The target, a bacterial cytochrome c domain-containing protein: MKLLTFFAAAAVLSAAACGGNSVPPANRPASGDEGAAAAFVALPSASEHKELSVRGEEVYKKFVCGSCHALGGDRQGLTGPPLGNTAERHLVRLKGDELAVRRWLWSHIRNPEAHPGVYHGDSAYSAKMPGYPQIPDEELRALVEFLMTKR

The starting design, a minibinder of 93 residues: MKKLTEEQRWKVVNDLFELFQQAYYQMKEKKGKPNKKLNELIHDILYLIVNIQDESQFEKILKVLDEFTTPEEKEIFKPLRKRVEEYLKEIRQ

In silico complex, binder last:
Amino acid sequence: MKLLTFFAAAAVLSAAACGGNSVPPANRPASGDEGAAAAFVALPSASEHKELSVRGEEVYKKFVCGSCHALGGDRQGLTGPPLGNTAERHLVRLKGDELAVRRWLWSHIRNPEAHPGVYHGDSAYSAKMPGYPQIPDEELRALVEFLMTKR
Amino acid sequence: MKKLTEEQRWKVVNDLFELFQQAYYQMKEKKGKPNKKLNELIHDILYLIVNIQDESQFEKILKVLDEFTTPEEKEIFKPLRKRVEEYLKEIRQ
Repeated sequence: MKLLTFFAAAAVLSAAACGGNSVPPANRPASGDEGAAAAFVALPSASEHKELSVRGEEVYKKFVCGSCHALGGDRQGLTGPPLGNTAERHLVRLKGDELAVRRWLWSHIRNPEAHPGVYHGDSAYSAKMPGYPQIPDEELRALVEFLMTKR
Repeated sequence: MKKLTEEQRWKVVNDLFELFQQAYYQMKEKKGKPNKKLNELIHDILYLIVNIQDESQFEKILKVLDEFTTPEEKEIFKPLRKRVEEYLKEIRQ
């Protein structure tokens, strides 16, 4: 079973089954801030975090994050910053607030133009990170938990 | 000129991104170590796909795939290029 077939079938069934004449498209991504808060109301349990982070690594591969980001400490000639300690860096920046870091990562990945990265305006990182409105909410939650393992 | 609706945009982005993903992992297996020029090329293509709004992004993708790739890279990106060309033709109707 292909992911696109499963995703497309779910979207089609939702639109057809609902029969709503004035209902907006179900697959439109959240605007960012509201989506981030809804996705991260509370910290996951340790077991939830572990399960989500395993799935999040698969999401990282699926959406080809490695094409621009190294997972170690060395940039390795890639266009984006290395992510080996990304959670640690954002926890320092956000005063240890585990939920705030999760919400920021969500918003940054969804819409980096509205939620610019730490290196915004830095000539060493002049390439723009694209937004990912197409990542399903559940997969983006998992991706964020994977990134939270990078300390 | 002619903009895609949000529904059309989502469909196109998802379809093209899947083909991009396939090409990227084929290239990674074949080349092993990335180099700066290839990394910038890959980033440019990805950026154009996720930001498709109208026919201009399709045209830019074709230009990049035609003018900035080696023959080997052209072969790897061939399914993506074909689909972009098909979408561009549909939009122009």

The site combined a short helical region of the target, between Lys61 and Cys68, with loops around Arg28, Leu78 and Pro130. The binder met it with two helices. On helix 1, Phe17, Phe20, Gln21 and Tyr24 gathered around the target's Val64, while Gln21 and Tyr25 formed hydrogen bonds to the neighboring target backbone. Trp10, earlier in the same helix, lay against the target's Asn27, Arg28, Pro29 and Gln134. Helix 2 dealt mainly with loops: Asn39 met the target's Gly77 and Leu78, His43 sat where the helical region and two loops came together, and Leu46, Tyr47 and Val50 surrounded the target's Pro130.

Every statement about binding here rests on a predicted score for the interface, and the structures too were computed rather than measured. Each mutant was made from, and compared with, the best design so far, called the template.

The first mutant, Y47Q, scored below the starting design. Tyr47, on helix 2, had rested against the target's Lys128, Met129 and Pro130, and with glutamine in its place the binder could not be positioned reliably. An aromatic ring offers a broad face to proline and to the aliphatic parts of lysine and methionine, and a smaller, flexible amide was probably a poor substitute.

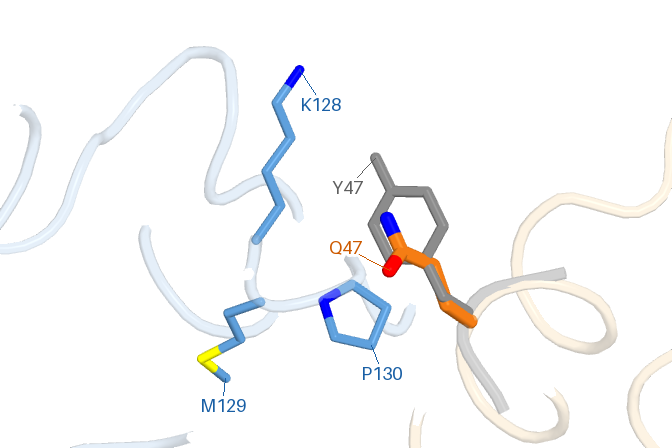
The Y47Q swap beside the target's Lys128, Met129 and Pro130, with the old side chain in gray, the new one in orange and target residues in blue. Each close-up shows one of several predicted models, with close polar atoms joined by dashes; some don't hold up in repeat predictions, and the text doesn't count them.

Y24K, on helix 1, was computed to be strongly unfavorable. The tyrosine had covered the target's Val64 and Ser67, whereas the lysine mutant yielded no trustworthy model of the complex. The swap removed a ring from the cluster around Val64 and presumably brought a charge to a place where it would be hard to keep hydrated.

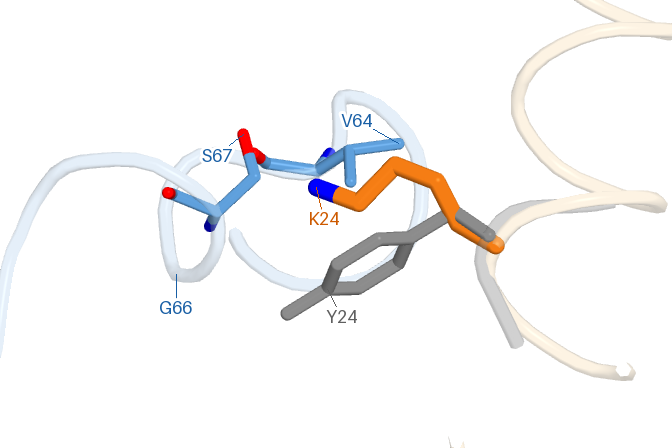
Y24K laid onto the template's pose, with the target's Val64, Gly66 and Ser67.

Trimming the same residue with Y24A also scored below the template, though less severely. Again the binder's placement was uncertain. Because alanine adds neither charge nor bulk, the result suggested that the ring's contact with the target's Val64 and Ser67 was valuable in itself, and that lysine had carried a further penalty of its own.

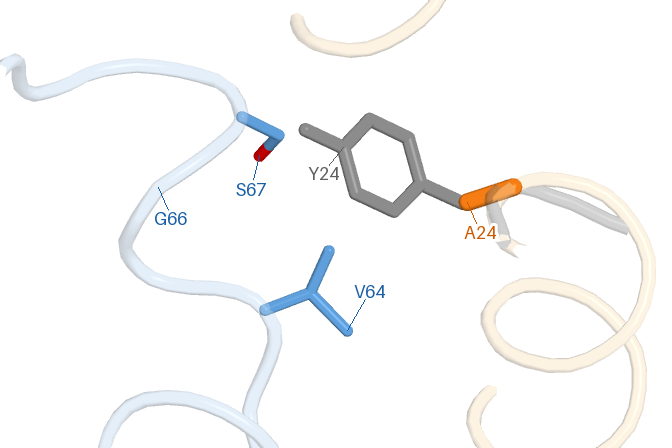
Y24A laid onto the template's pose, near the target's Val64, Gly66 and Ser67.

The conservative swap Q21N was computed to be unfavorable. Gln21 had reached from helix 1 to hydrogen-bond with the backbone of the target's Lys62, while also lying against Val64. No dependable pose emerged for the mutant. Asparagine keeps the amide but is one methylene shorter, and since a backbone partner has little freedom to move toward it, the lost reach was a likely cause.

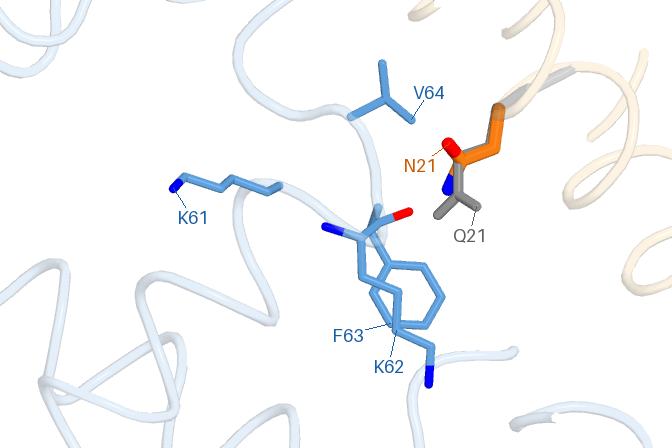
Q21N superimposed on the template's pose, with the target's Lys61, Lys62, Phe63 and Val64.

With L46F, the design scored far below the template. Leu46 had been one of the helix 2 side chains touching the target's Pro130, and its replacement left the prediction without a convincing arrangement of the two proteins. Both residues are hydrophobic, so shape was the more plausible difficulty: a larger, rigid ring may not have fitted the space that leucine occupied.

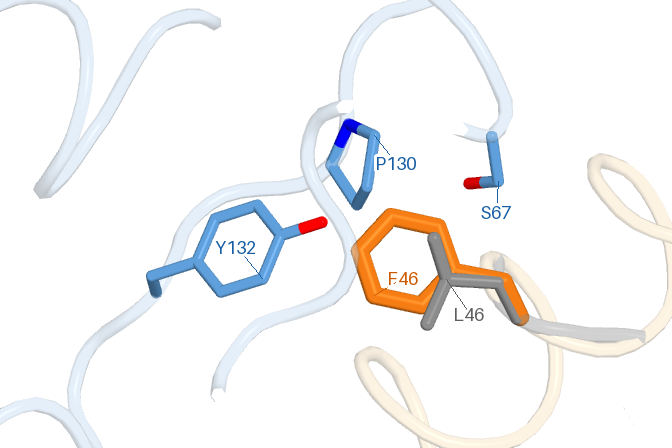
L46F laid onto the template's pose, with the target's Ser67, Pro130 and Tyr132.

N39D, also on helix 2, was computed to be unfavorable. Asn39 had formed a hydrogen bond to the backbone of the target's Gly77 and leaned on Leu78; the aspartate's contacts could not be assigned with confidence. Aspartate has nearly the same shape, but it is charged and its side chain cannot donate a hydrogen bond. If the amide had been donating to a backbone carbonyl, the swap would have turned that attraction into a repulsion.

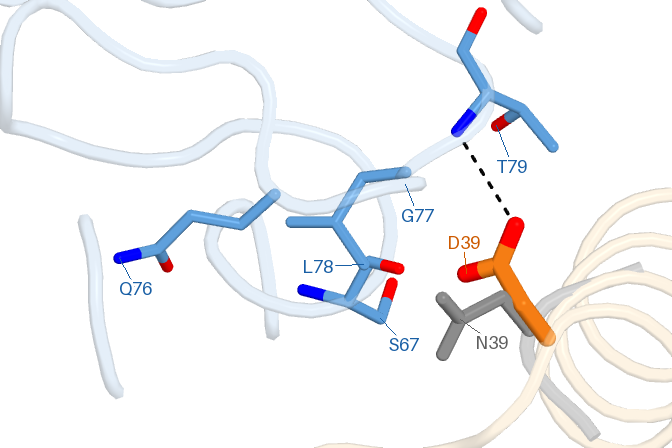
N39D with the target's Ser67 and the loop from Gln76 to Thr79.

The E6T mutant scored about level with the template. Glu6, near the beginning of helix 1, had only grazed the target's Arg28, and threonine made similarly faint contact with Pro29. Although glutamate and arginine can pair, the negative charge apparently contributed little at this edge of the site. The swap was not kept.

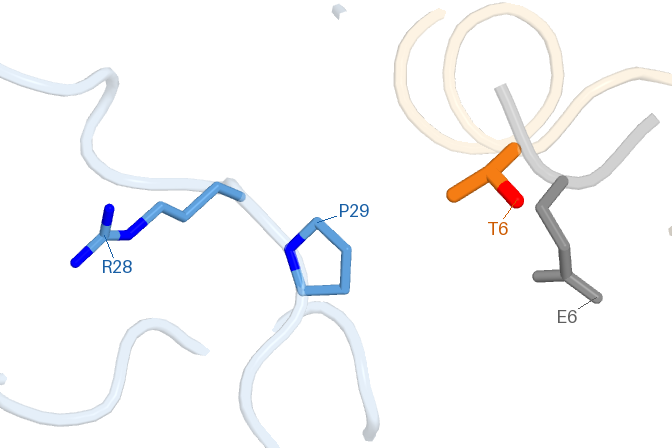
E6T beside the target's Arg28 and Pro29.

E6S was likewise computed to be neutral. Serine had no lasting contact with the target, but the binder shifted, so that its Tyr24 gained a hydrogen bond to the backbone of the target's Gly66 and its Leu46 left the target's Pro130. The gain and loss may have offset each other, and the starting design remained the template.

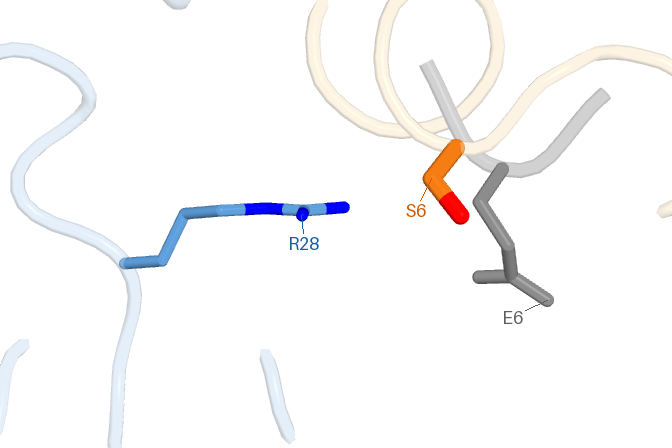
E6S with the target's Arg28.

Removing a side chain altogether, N39G scored below the template. Glycine could supply neither asparagine's hydrogen bond to the target's Gly77 nor its packing against Leu78, and the complex was no longer well defined. Glycine also tends to loosen helices. Taken with the aspartate mutant, the result pointed to a preference for the neutral amide here.

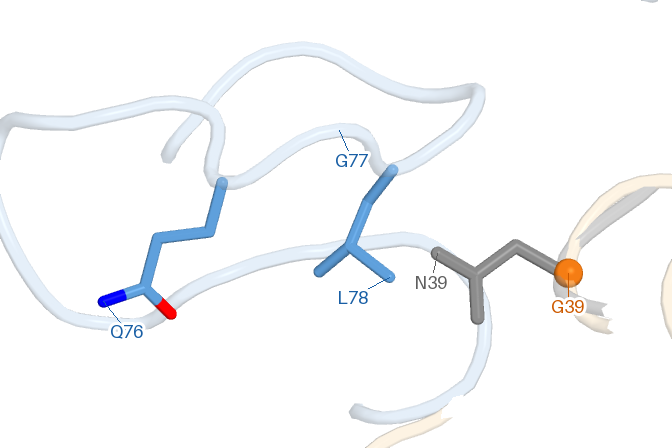
N39G superimposed on the template's pose, with the target's Gln76, Gly77 and Leu78.

M1S scored above the template and took its place. Neither methionine nor serine, in the loop at the binder's N terminus, held a steady contact with the target. The pose shifted, however: the binder's Gln8 and Trp10 picked up the target's Phe7 and Pro24, respectively, its Tyr24 bonded to the backbone of Gly66, and its Leu46 lost Pro130. The last two changes had also accompanied E6S without benefit. The other new contacts may have helped, but they did not explain how a swap at the terminus produced the gain.

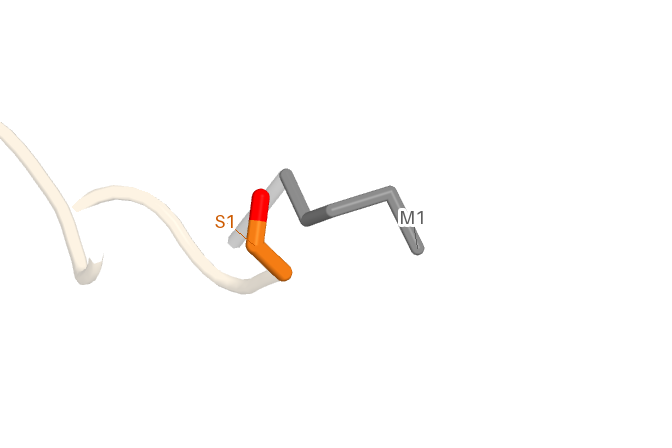
M1S with the earlier binder laid onto the new pose and no target residue near enough to draw.

On this new template, N14K was computed to be unfavorable. Position 14 lay on helix 1 between Trp10 and Phe17, yet neither asparagine nor lysine engaged the target consistently. The binder moved and its Trp10 lost touch with the target's Pro24, so the effect seemed indirect, and its cause remained unclear.

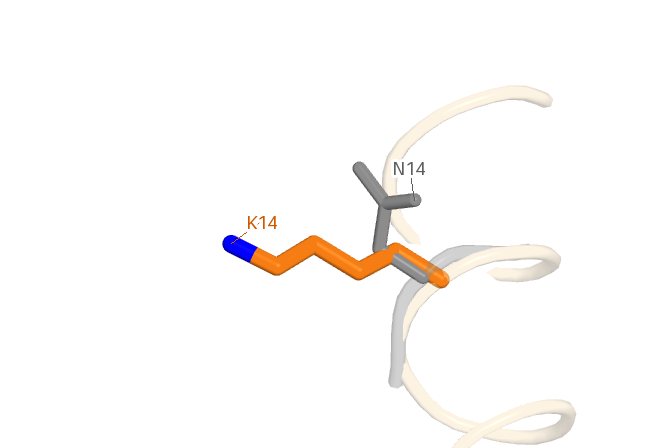
N14K, with no target residue close enough to be shown.

V50Q scored far above the template and was carried forward together with M1S. Val50, on helix 2, had simply rested against the target's Pro130. Glutamine preserved that contact and added hydrogen bonds to the backbone of Gly131 and to Gln134. Its methylenes could evidently stand in for valine while its amide reached polar groups farther along the target loop, which probably accounted for much of the gain. As the pose adjusted, the binder's Leu46 returned to Pro130, its Trp10 exchanged the target's Pro24 for Pro133, and its Tyr87 left the target's Leu3. The Pro24 contact was therefore not required for a favorable prediction.

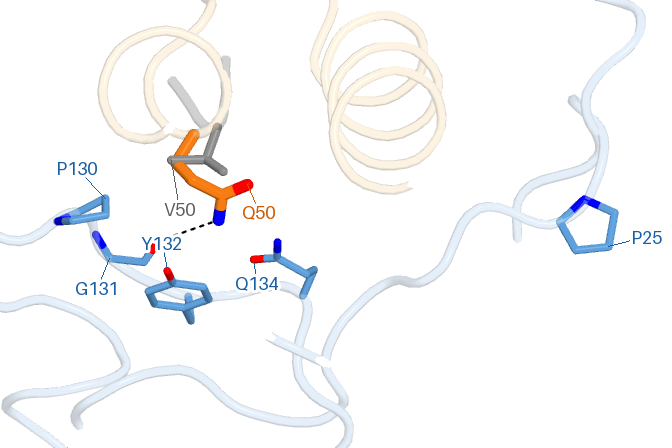
V50Q among the target's Pro25, Pro130, Gly131, Tyr132 and Gln134.

The H43W swap was computed to be highly unfavorable. His43 had nestled among the target's Cys68, Thr79 and Ala127 and formed a hydrogen bond to the backbone of Lys128, linking helix 2 to separate stretches of the target chain. The tryptophan mutant could not be placed with any certainty. An indole was probably too large for this junction, or unable to present its NH in the same direction.

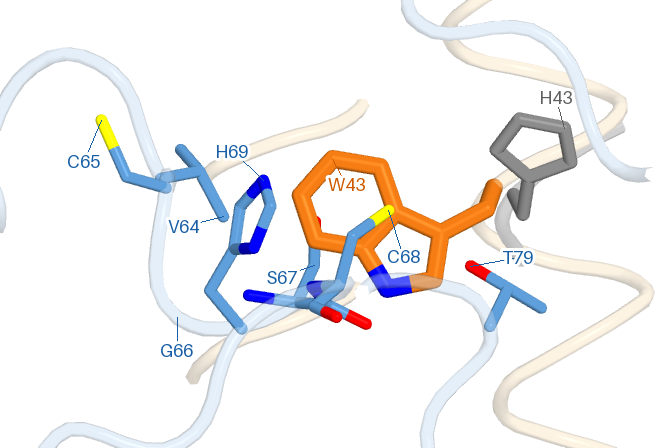
H43W laid onto the template's pose, with target residues Val64 through His69 and Thr79.

K2I scored much the same as the template and was not adopted. Neither side chain at this position in the binder's N-terminal loop made a persistent contact. Elsewhere, the binder's Tyr87 regained the target's Leu3, and its Glu90 touched the target's Leu4 and bonded to that residue's backbone. These additions near the target's N terminus brought no evident advantage.

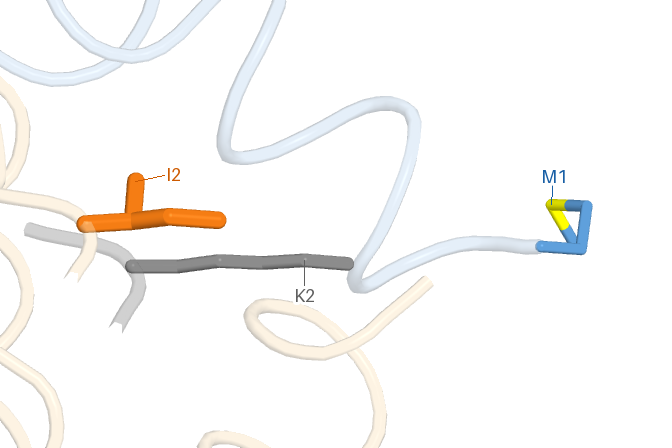
K2I with the target's Met1.

At the binder's other end, Q93E was computed to make no real difference, and the template stood. Gln93 had no regular partner, whereas glutamate formed a salt bridge with the target's Lys2. An ion pair between chain ends is often worth little, since it competes with water and restrains mobile residues, and that may have been the case here.

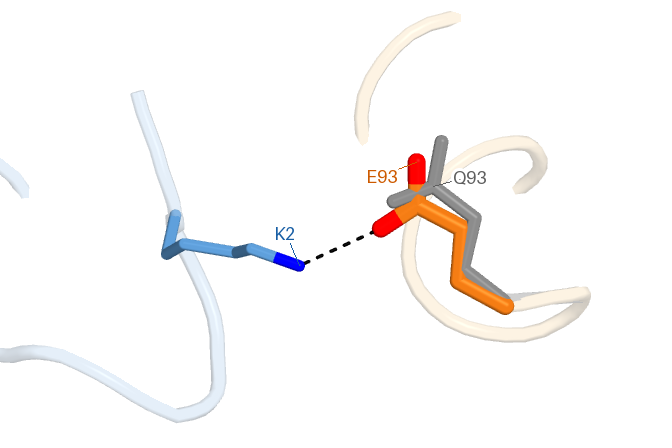
Q93E beside the target's Lys2, with the earlier binder laid onto the new pose.

The H43I mutant scored far below the template. Isoleucine touched the target's Ser67 and Cys68 but gave up histidine's contacts with Thr79 and Ala127 and its hydrogen bond to Lys128. One helical turn away, the binder's Asn39 also lost its hold on Gly77 and Leu78. On helix 1, Trp10 left the target's Pro133, and new contacts from Asn14 to the target's Gln134 and from Gln21 to its Lys62 did not compensate. With both a larger aromatic and a branched aliphatic residue faring badly, position 43 appeared to depend on histidine's combination of compact, flat shape and polarity.

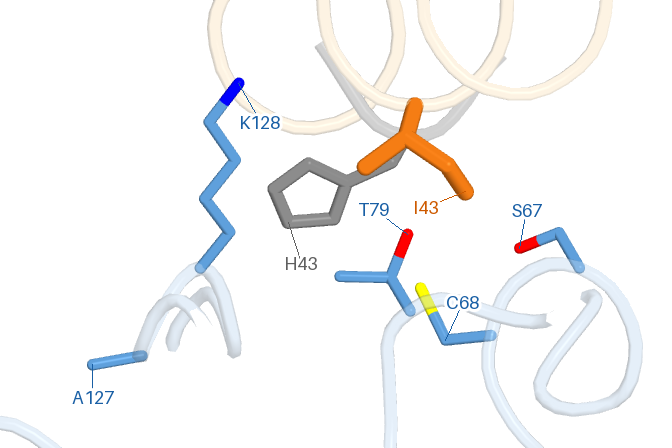
H43I with the target's Ser67, Cys68, Thr79, Ala127 and Lys128.

The best design overall was M1S/V50Q, which scored far above the start and had a confidently predicted interface. Its sequence was: SKKLTEEQRWKVVNDLFELFQQAYYQMKEKKGKPNKKLNELIHDILYLIQNIQDESQFEKILKVLDEFTTPEEKEIFKPLRKRVEEYLKEIRQ

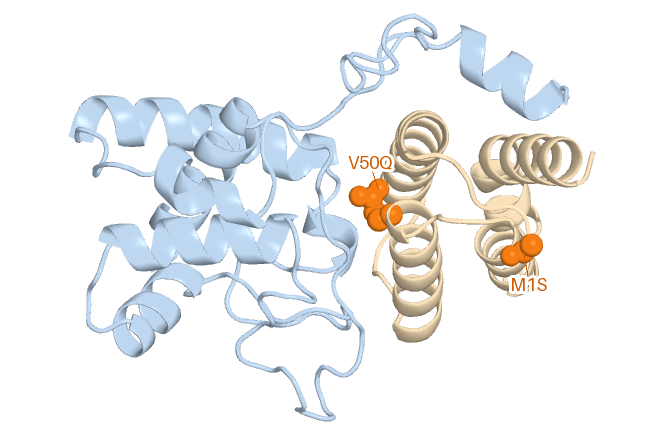
The whole final complex, with the target in pale blue, the binder in pale orange and the side chains changed by M1S/V50Q as orange spheres.

For this target, the predictions favored a binder that packed closely around the target's Val64 and Pro130 and placed neutral polar side chains against the surrounding backbone. On helix 1, that meant the aromatic ring of Tyr24 and the full reach of Gln21; Trp10, Phe17, Phe20 and Tyr25 completed the modelled face but were never varied. On helix 2, it meant an amide at position 39, histidine at 43, leucine rather than phenylalanine at 46 and an aromatic ring at 47. The largest gain came from glutamine at 50, which kept the existing packing while adding hydrogen bonds. The predictions disfavored smaller side chains at binder positions 21, 24, 39 and 47, bulkier rings at 43 and 46, isoleucine at 43, aspartate at 39 and lysine at 14 or 24. Swaps at position 6, and extra contacts between the binder's C-terminal end and the target's N terminus, offered little predicted benefit.